Substitutions in a minibinder designed against a YkuD domain-containing protein

The starting design was a 63-residue minibinder of three helices, set against a YkuD domain-containing protein from Pseudomonadota. All structures and binding outcomes described here were computed, and none was tested by experiment.

Target sequence: MIGRFWRRALAVGLVALATTSQGAAQSAPTATPAPASTPARFGTQTVSDDARATADWVATSHDNQSLPFLVIDKVNAVVFAFDGSGGLRGTAPALLGMAHGDASVPGIGQRKLATILPAERTTPAGRFKASLGHDFEQDILWIDYDAALSLHRVIVGRRVDNRAGRLASPTPSDNRISYGCVNVPPGFYDGVVKPLFTGTVGIVYILPETKPLRSVFAIPTGAAN

Starting binder sequence: MLTKDQRRRIRVGMMFFEAGVDDDYSEEEIRGLRAFEDATERNPELFDEFMDKLRALYRRGRR

Backbone model:
Amino acid sequence: MIGRFWRRALAVGLVALATTSQGAAQSAPTATPAPASTPARFGTQTVSDDARATADWVATSHDNQSLPFLVIDKVNAVVFAFDGSGGLRGTAPALLGMAHGDASVPGIGQRKLATILPAERTTPAGRFKASLGHDFEQDILWIDYDAALSLHRVIVGRRVDNRAGRLASPTPSDNRISYGCVNVPPGFYDGVVKPLFTGTVGIVYILPETKPLRSVFAIPTGAAN
Amino acid sequence: MLTKDQRRRIRVGMMFFEAGVDDDYSEEEIRGLRAFEDATERNPELFDEFMDKLRALYRRGRR
Repeated sequence: MIGRFWRRALAVGLVALATTSQGAAQSAPTATPAPASTPARFGTQTVSDDARATADWVATSHDNQSLPFLVIDKVNAVVFAFDGSGGLRGTAPALLGMAHGDASVPGIGQRKLATILPAERTTPAGRFKASLGHDFEQDILWIDYDAALSLHRVIVGRRVDNRAGRLASPTPSDNRISYGCVNVPPGFYDGVVKPLFTGTVGIVYILPETKPLRSVFAIPTGAAN
Repeated sequence: MLTKDQRRRIRVGMMFFEAGVDDDYSEEEIRGLRAFEDATERNPELFDEFMDKLRALYRRGRR
């Protein structure tokens, strides 16, 4: 987990909280995959193994502490949004940082955009405490304030067709255009993200793309128990 | 020097401008805005004027 963002909460979560809860967890549903017993967390959505494992782990371990949370799958350029109980509230494609990578360059949040090289424009992997802010003309979701990493609406204008085309593309590599921030459709932001994070903080889980999932999140290998 | 909050607001405003830059902005306008950003870093008293410029460009390029 060397290239990960240095965040105190992430380090603690990875080391100390890898184990299951003991309380009512013994009565928790087992992983019998009958359609009627499967949580509607993903519904009919196509979900990568890593995104499913992460969301299931968050919901069963209560890593989110009953806060709303996002799972961002960089490999597939998709965001999944959950309420505090682990219910899926929506999903959308996303635009991501131009560069593949799971770490941010130190100090990148204090640099001018014009100085940030293409290879530095990563969307880092990790666990982030996120909150809404209003730093310019619209509200955004701060994922890592110090790194200037946010999730926000796709910028609309005369170039909306280019960004809309990239969001609609079946090829995730077309979604790699930003300086590192996560861009989502305005309808998803306004209908799902903003309502979930209004009046609270939440957790954003950004999945790795250059290292194993379990090097970033303390997900048990035998999650089925 | 610019405060951390002012630098963040500039960063967000520039992000929205550069992410949405299209053929409607001349090379001279882009160079001018970047020069104005540099001047604002050297002279934080320009912060409000720079942010007003960013808002004007944002509103012109977005609907």

Helix 1 supplied most of the interface. Its F16 lay against target F136, Q138, H152 and I155, while R11 hydrogen-bonded to the backbone of target I108, G109 and R111. Helix 2 placed acidic residues around target K112, and helix 3 covered target F136 and E137. Each round altered the best design so far, called the reference.

Carrying D24M/E37D/G61D/R62L, the binder was predicted to bind far worse than the reference. No reliable pose emerged. In the reference, E37 had rested on target K112 and R62 had hydrogen-bonded to the backbone of target V156, whereas D24 and G61 had no lasting contact. Aspartate has less reach than glutamate, and a leucine side chain cannot donate a hydrogen bond, but no single substitution could be blamed.

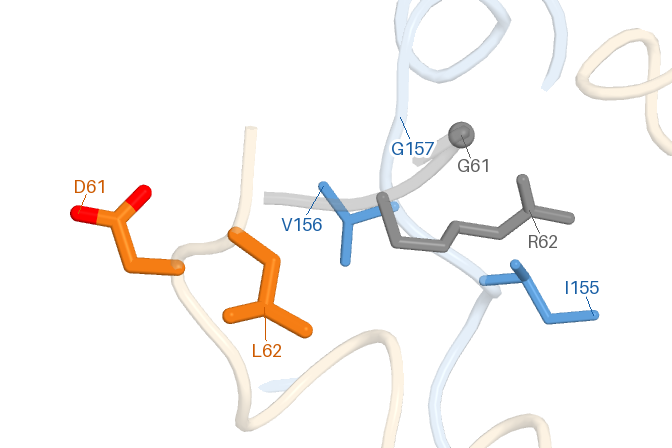
R62L and G61D, laid onto the earlier pose near target I155, V156 and G157, with old side chains gray, new ones orange and target residues blue. The close-ups each come from a single predicted structure, whose polar contacts are dashed; some don't hold up in repeat predictions, and the text doesn't count them.

By the model's reckoning, M15E/G20A/D22A/D24G was a far weaker binder than the reference. It too could not be placed with confidence. M15 had lain against target H152, G20 had grazed target I155, and D22 had grazed target R158 and R159. Burying a charge at position 15 or removing one near the arginines might each have been costly.

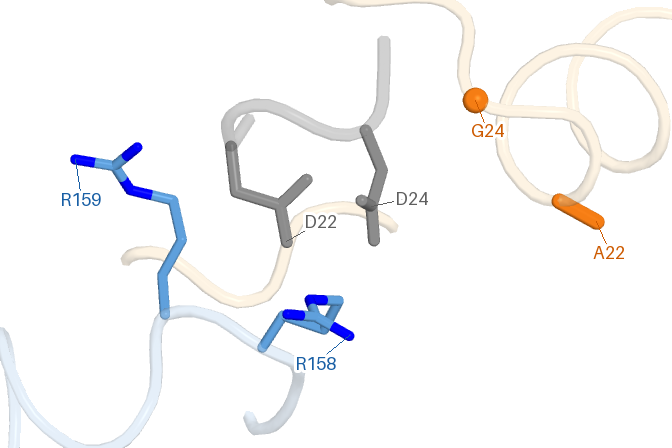
D22A and D24G, laid onto the earlier pose near target R158 and R159.

Given K4P/A39E, the variant was expected to surpass the reference in binding, and it became the new reference. K4 had formed a salt bridge with target D146, whereas P4 only brushed target Q110. Position 39 made no lasting contact either way, and binder V12 left target F136. Proline is often tolerated in a helix's first turn, but the contacts did not explain the gain.

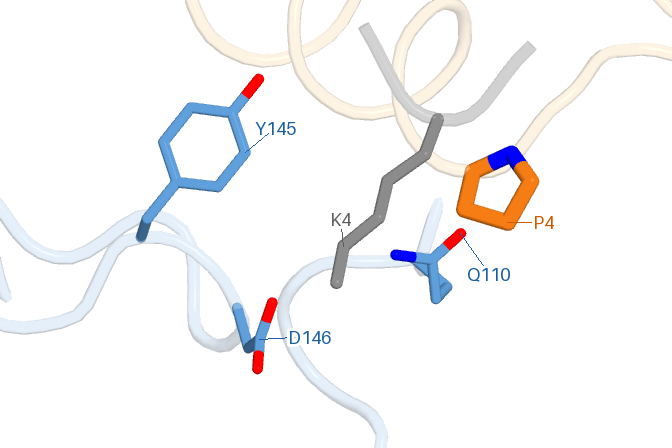
K4P with target Q110, Y145 and D146.

E49F, scored against the target, gave a predicted loss in affinity. Neither residue at this helix 3 position held a steady contact. Elsewhere, binder D5 approached the like-charged target D135, V12 regained target F136, and A19 lost target I155, so the cost may have been indirect.

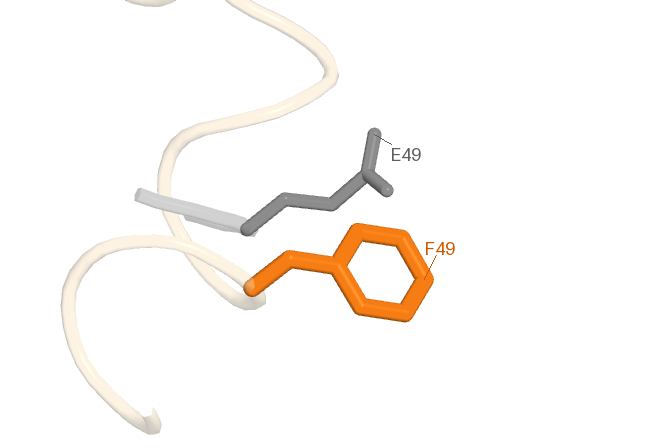
E49F, with no target residue close enough to draw.

Judged against the reference, the modelled hold of R42E on the target was looser. This charge reversal in helix 2 involved no steady target contact before or after, leaving the result unexplained.

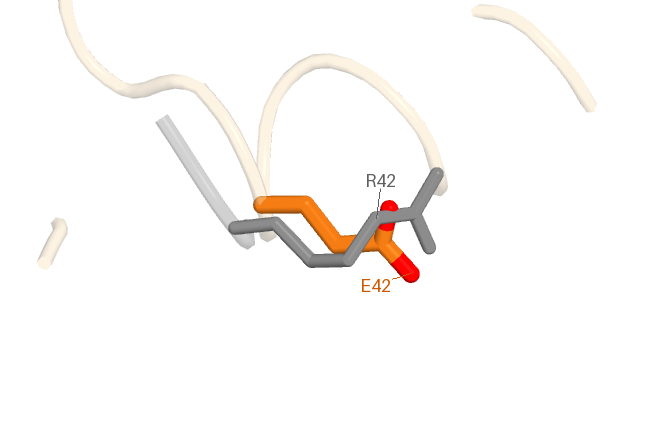
R42E, with no target residue within drawing range.

With G13F/R59K, the binder was predicted to bind worse than the reference. G13 had scarcely reached target F136, and F13 now pressed on both F136 and E137. However, K59 barely met target E137, to which R59 had made a salt bridge. Binder F16 also lost target Q138, and M51 lost target F136. Either crowding by the new ring or the shorter reach of lysine could have been responsible.

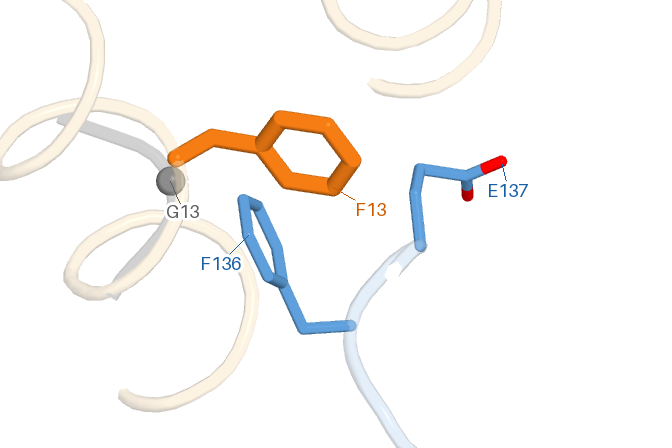
G13F with target F136 and E137.

The model rated A19Q/D24A/G32A/E49F a stronger binder than the reference, and all four substitutions were carried forward. A19 had rested on target I155, whereas the longer Q19 reached target R163. The other three positions made no steady contact, although alanine at 32 may have stabilized helix 2. New contacts joined binder R7 to target Q110, E18 to target Y179, and D23 to target R158. E49F, unfavorable alone, was thus acceptable in this company.

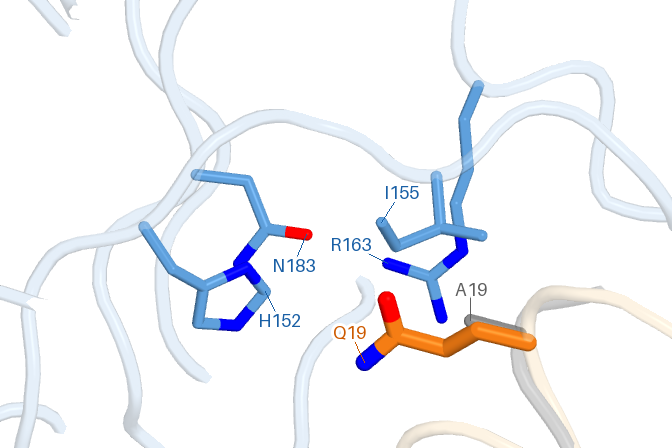
A19Q with target H152, I155, R163 and N183.

With E18K, the variant was expected to fall far short of the reference in binding. E18 had packed against target Y179 and hydrogen-bonded to it, while K18 lay on target L113 instead. The pose shifted, separating binder R7 from target Q110 and F16 from target Q138. A carboxylate accepts a hydrogen bond from a tyrosine hydroxyl as a charged lysine cannot, so this bond probably helped position helix 1.

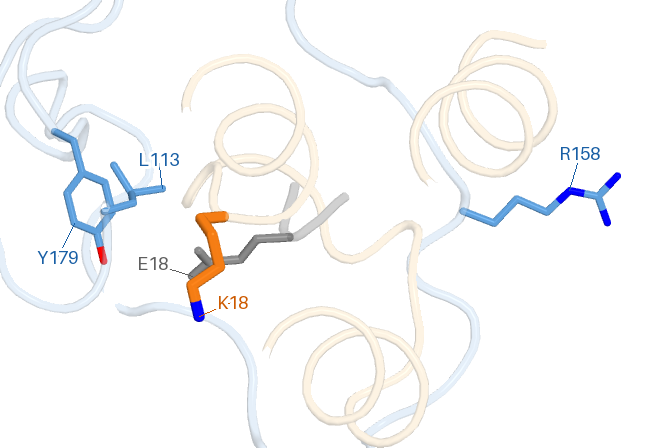
E18K with target L113, R158 and Y179.

The reversion Q19A brought a large predicted loss in affinity. Alanine gave up target R163 and returned to target I155. Binder Y58 gained a hydrogen bond to target Q138, but the R7 and E18 contacts with target Q110 and Y179 disappeared. By isolating one of the four earlier substitutions, this round suggested that glutamine's reach helped seat the whole helix.

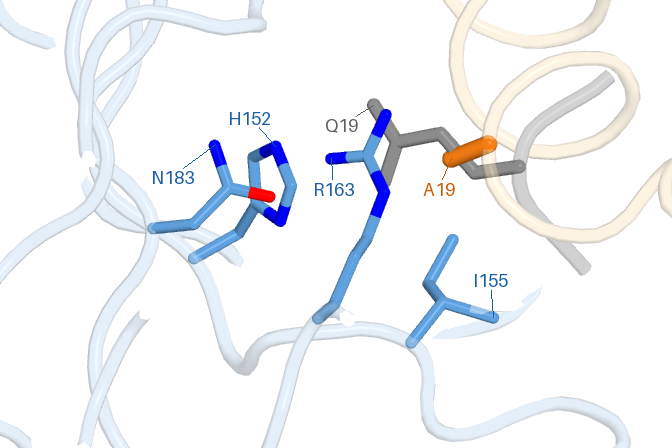
Q19A with target H152, I155, R163 and N183.

Compared with the reference, K53L had a firmer computed hold on the target, and it was kept. K53, in helix 3, had lacked a steady contact, whereas L53 packed against target W6 in a helix near the target's N-terminus. Leucine suits the broad nonpolar face of tryptophan and plausibly extended the buried surface.

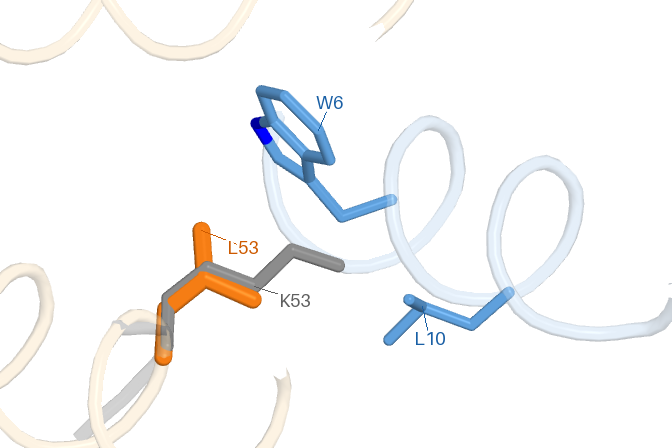
K53L with target W6 and L10, the old binder laid onto the new pose.

Carrying M15K, the binder was predicted to bind far worse than the reference. M15 had by now settled against target L113. K15 kept that contact, added target H152 and C181, and hydrogen-bonded to target S150 and H152. Yet the pose moved, and binder R11 lost target I116 while F16 lost target Q138. The new bonds apparently did not repay the cost of placing a charge here.

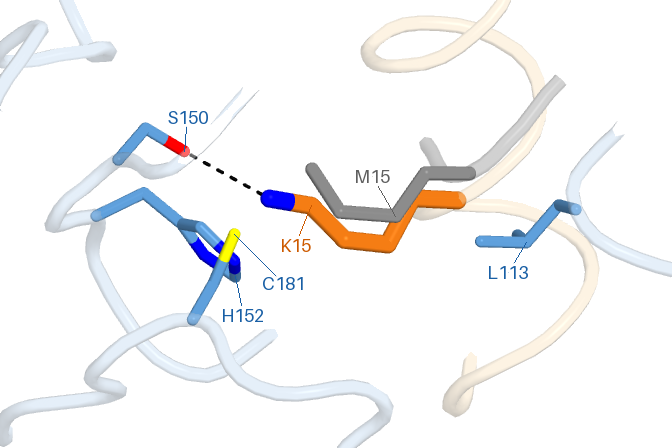
M15K with target L113, S150, H152 and C181.

By the model's estimate, E37K was a much weaker binder than the reference. E37 had lain against target K112, and the variant had no dependable pose. Setting one lysine beside another probably turned attraction into repulsion. The earlier variant containing E37D had also lost its pose, though with other substitutions present.

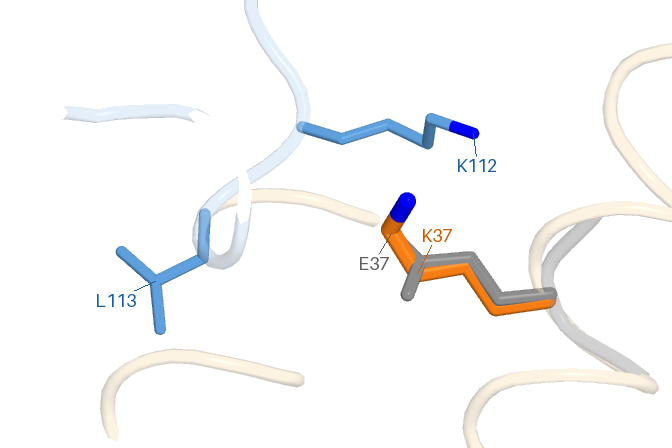
E37K, laid onto the earlier pose near target K112 and L113.

Given R7K, the variant was expected to outdo the reference in binding, and it took the reference's place. Both side chains rested on target Q110. The differences lay elsewhere, as binder Q19 gained a hydrogen bond to the backbone of target I155 and Y58 gained one to target Q138. The slimmer lysine may have let the binder settle more favorably.

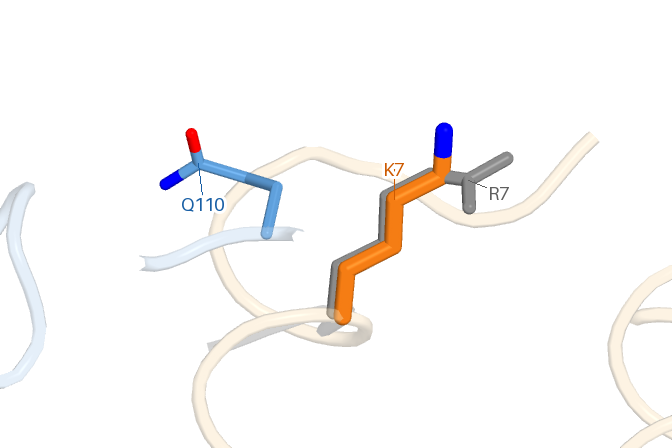
R7K with target Q110.

For R11L/A56R, the prediction was a large loss in affinity. No credible pose was found. R11 had hydrogen-bonded to the backbone of target I108 and packed against target G109, I116 and A148, while A56 had no steady contact. Leucine lacks both arginine's length and its donor groups, making R11L the likelier cause, although it was not tried alone.

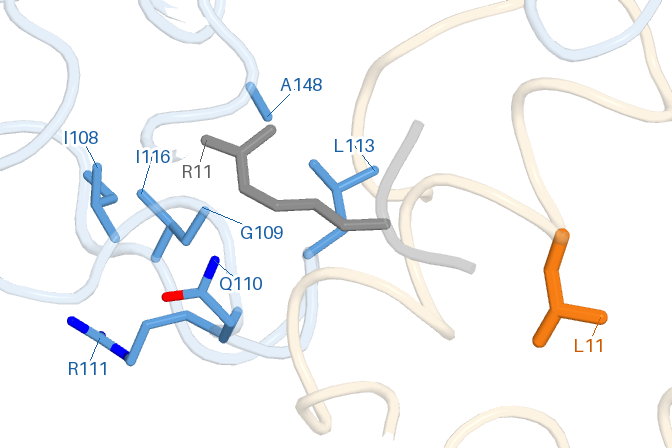
R11L, laid onto the earlier pose among target I108, G109, L113, I116 and A148.

Set against the reference, the modelled grip of M15T was far looser. Where methionine had packed on target L113, the short, branched threonine only grazed target L113 and C181. The pose shifted, and binder R8 lost its salt bridge to target D135 and its hydrogen bond to target Y145. Together with M15K, this implied that the site favored both length and nonpolar character.

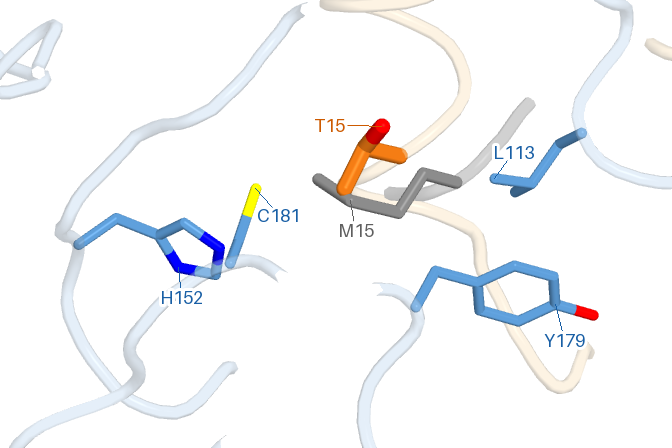
M15T with target L113, H152, Y179 and C181.

Bearing L46Q, the binder was predicted to bind worse than the reference. Neither residue touched the target steadily. Binder M51 gained target F136, but the hydrogen bonds from Q19 to target I155 and from Y58 to target Q138 vanished. Leucine may have supported the binder's own helix packing.

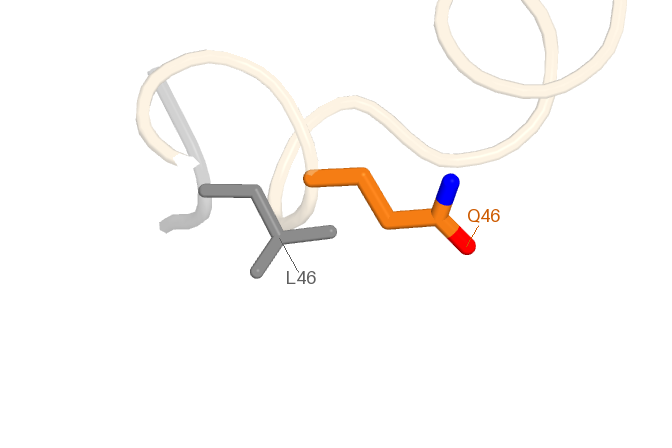
L46Q, with no target residue near enough to draw.

The best design was therefore the reference established by R7K, carrying K4P/R7K/A19Q/D24A/G32A/A39E/E49F/K53L. It had a confidently modelled interface and was predicted to bind far better than the starting design.

Final binder sequence: MLTPDQKRRIRVGMMFFEQGVDDAYSEEEIRALRAFEDETERNPELFDFFMDLLRALYRRGRR

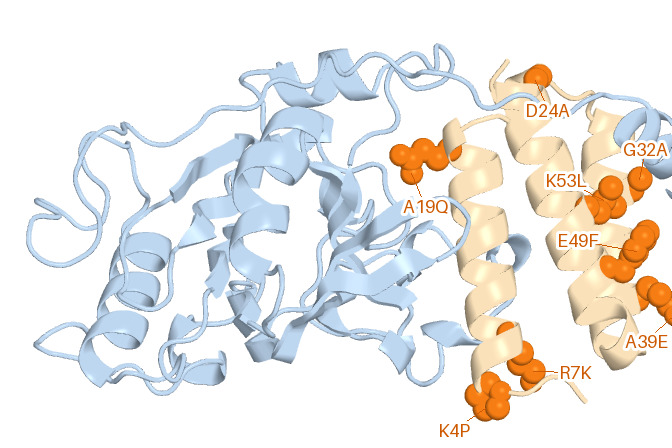
The final complex, with the target pale blue, the binder pale orange and the side chains that differ from the start as orange spheres.

The predictions favored a binder anchored by helix 1, with arginine at 11 reaching the target backbone at I108, methionine at 15 against target L113, glutamate at 18 bonding to target Y179, and glutamine at 19 spanning target I155 and R163. Lysine was preferred to arginine at 7. Binder R8 and F16, never varied, contributed a salt bridge to target D135 and broad aromatic packing.

Around this anchor, the favored design set acidic residues at 37, 38 and 41 beside target K112, with Y58 bonding to target Q138 and R59 paired with target E137. Nonpolar residues at 32, 33, 36, 49, 53 and 57 covered target I2, F5, W6 and A9, though only L53 was shown to improve the prediction by itself. The predictions disfavored lysine at 15, 18 or 37 and short side chains at 15 or 19. They also argued for keeping binder R42 and L46, although neither steadily touched the target.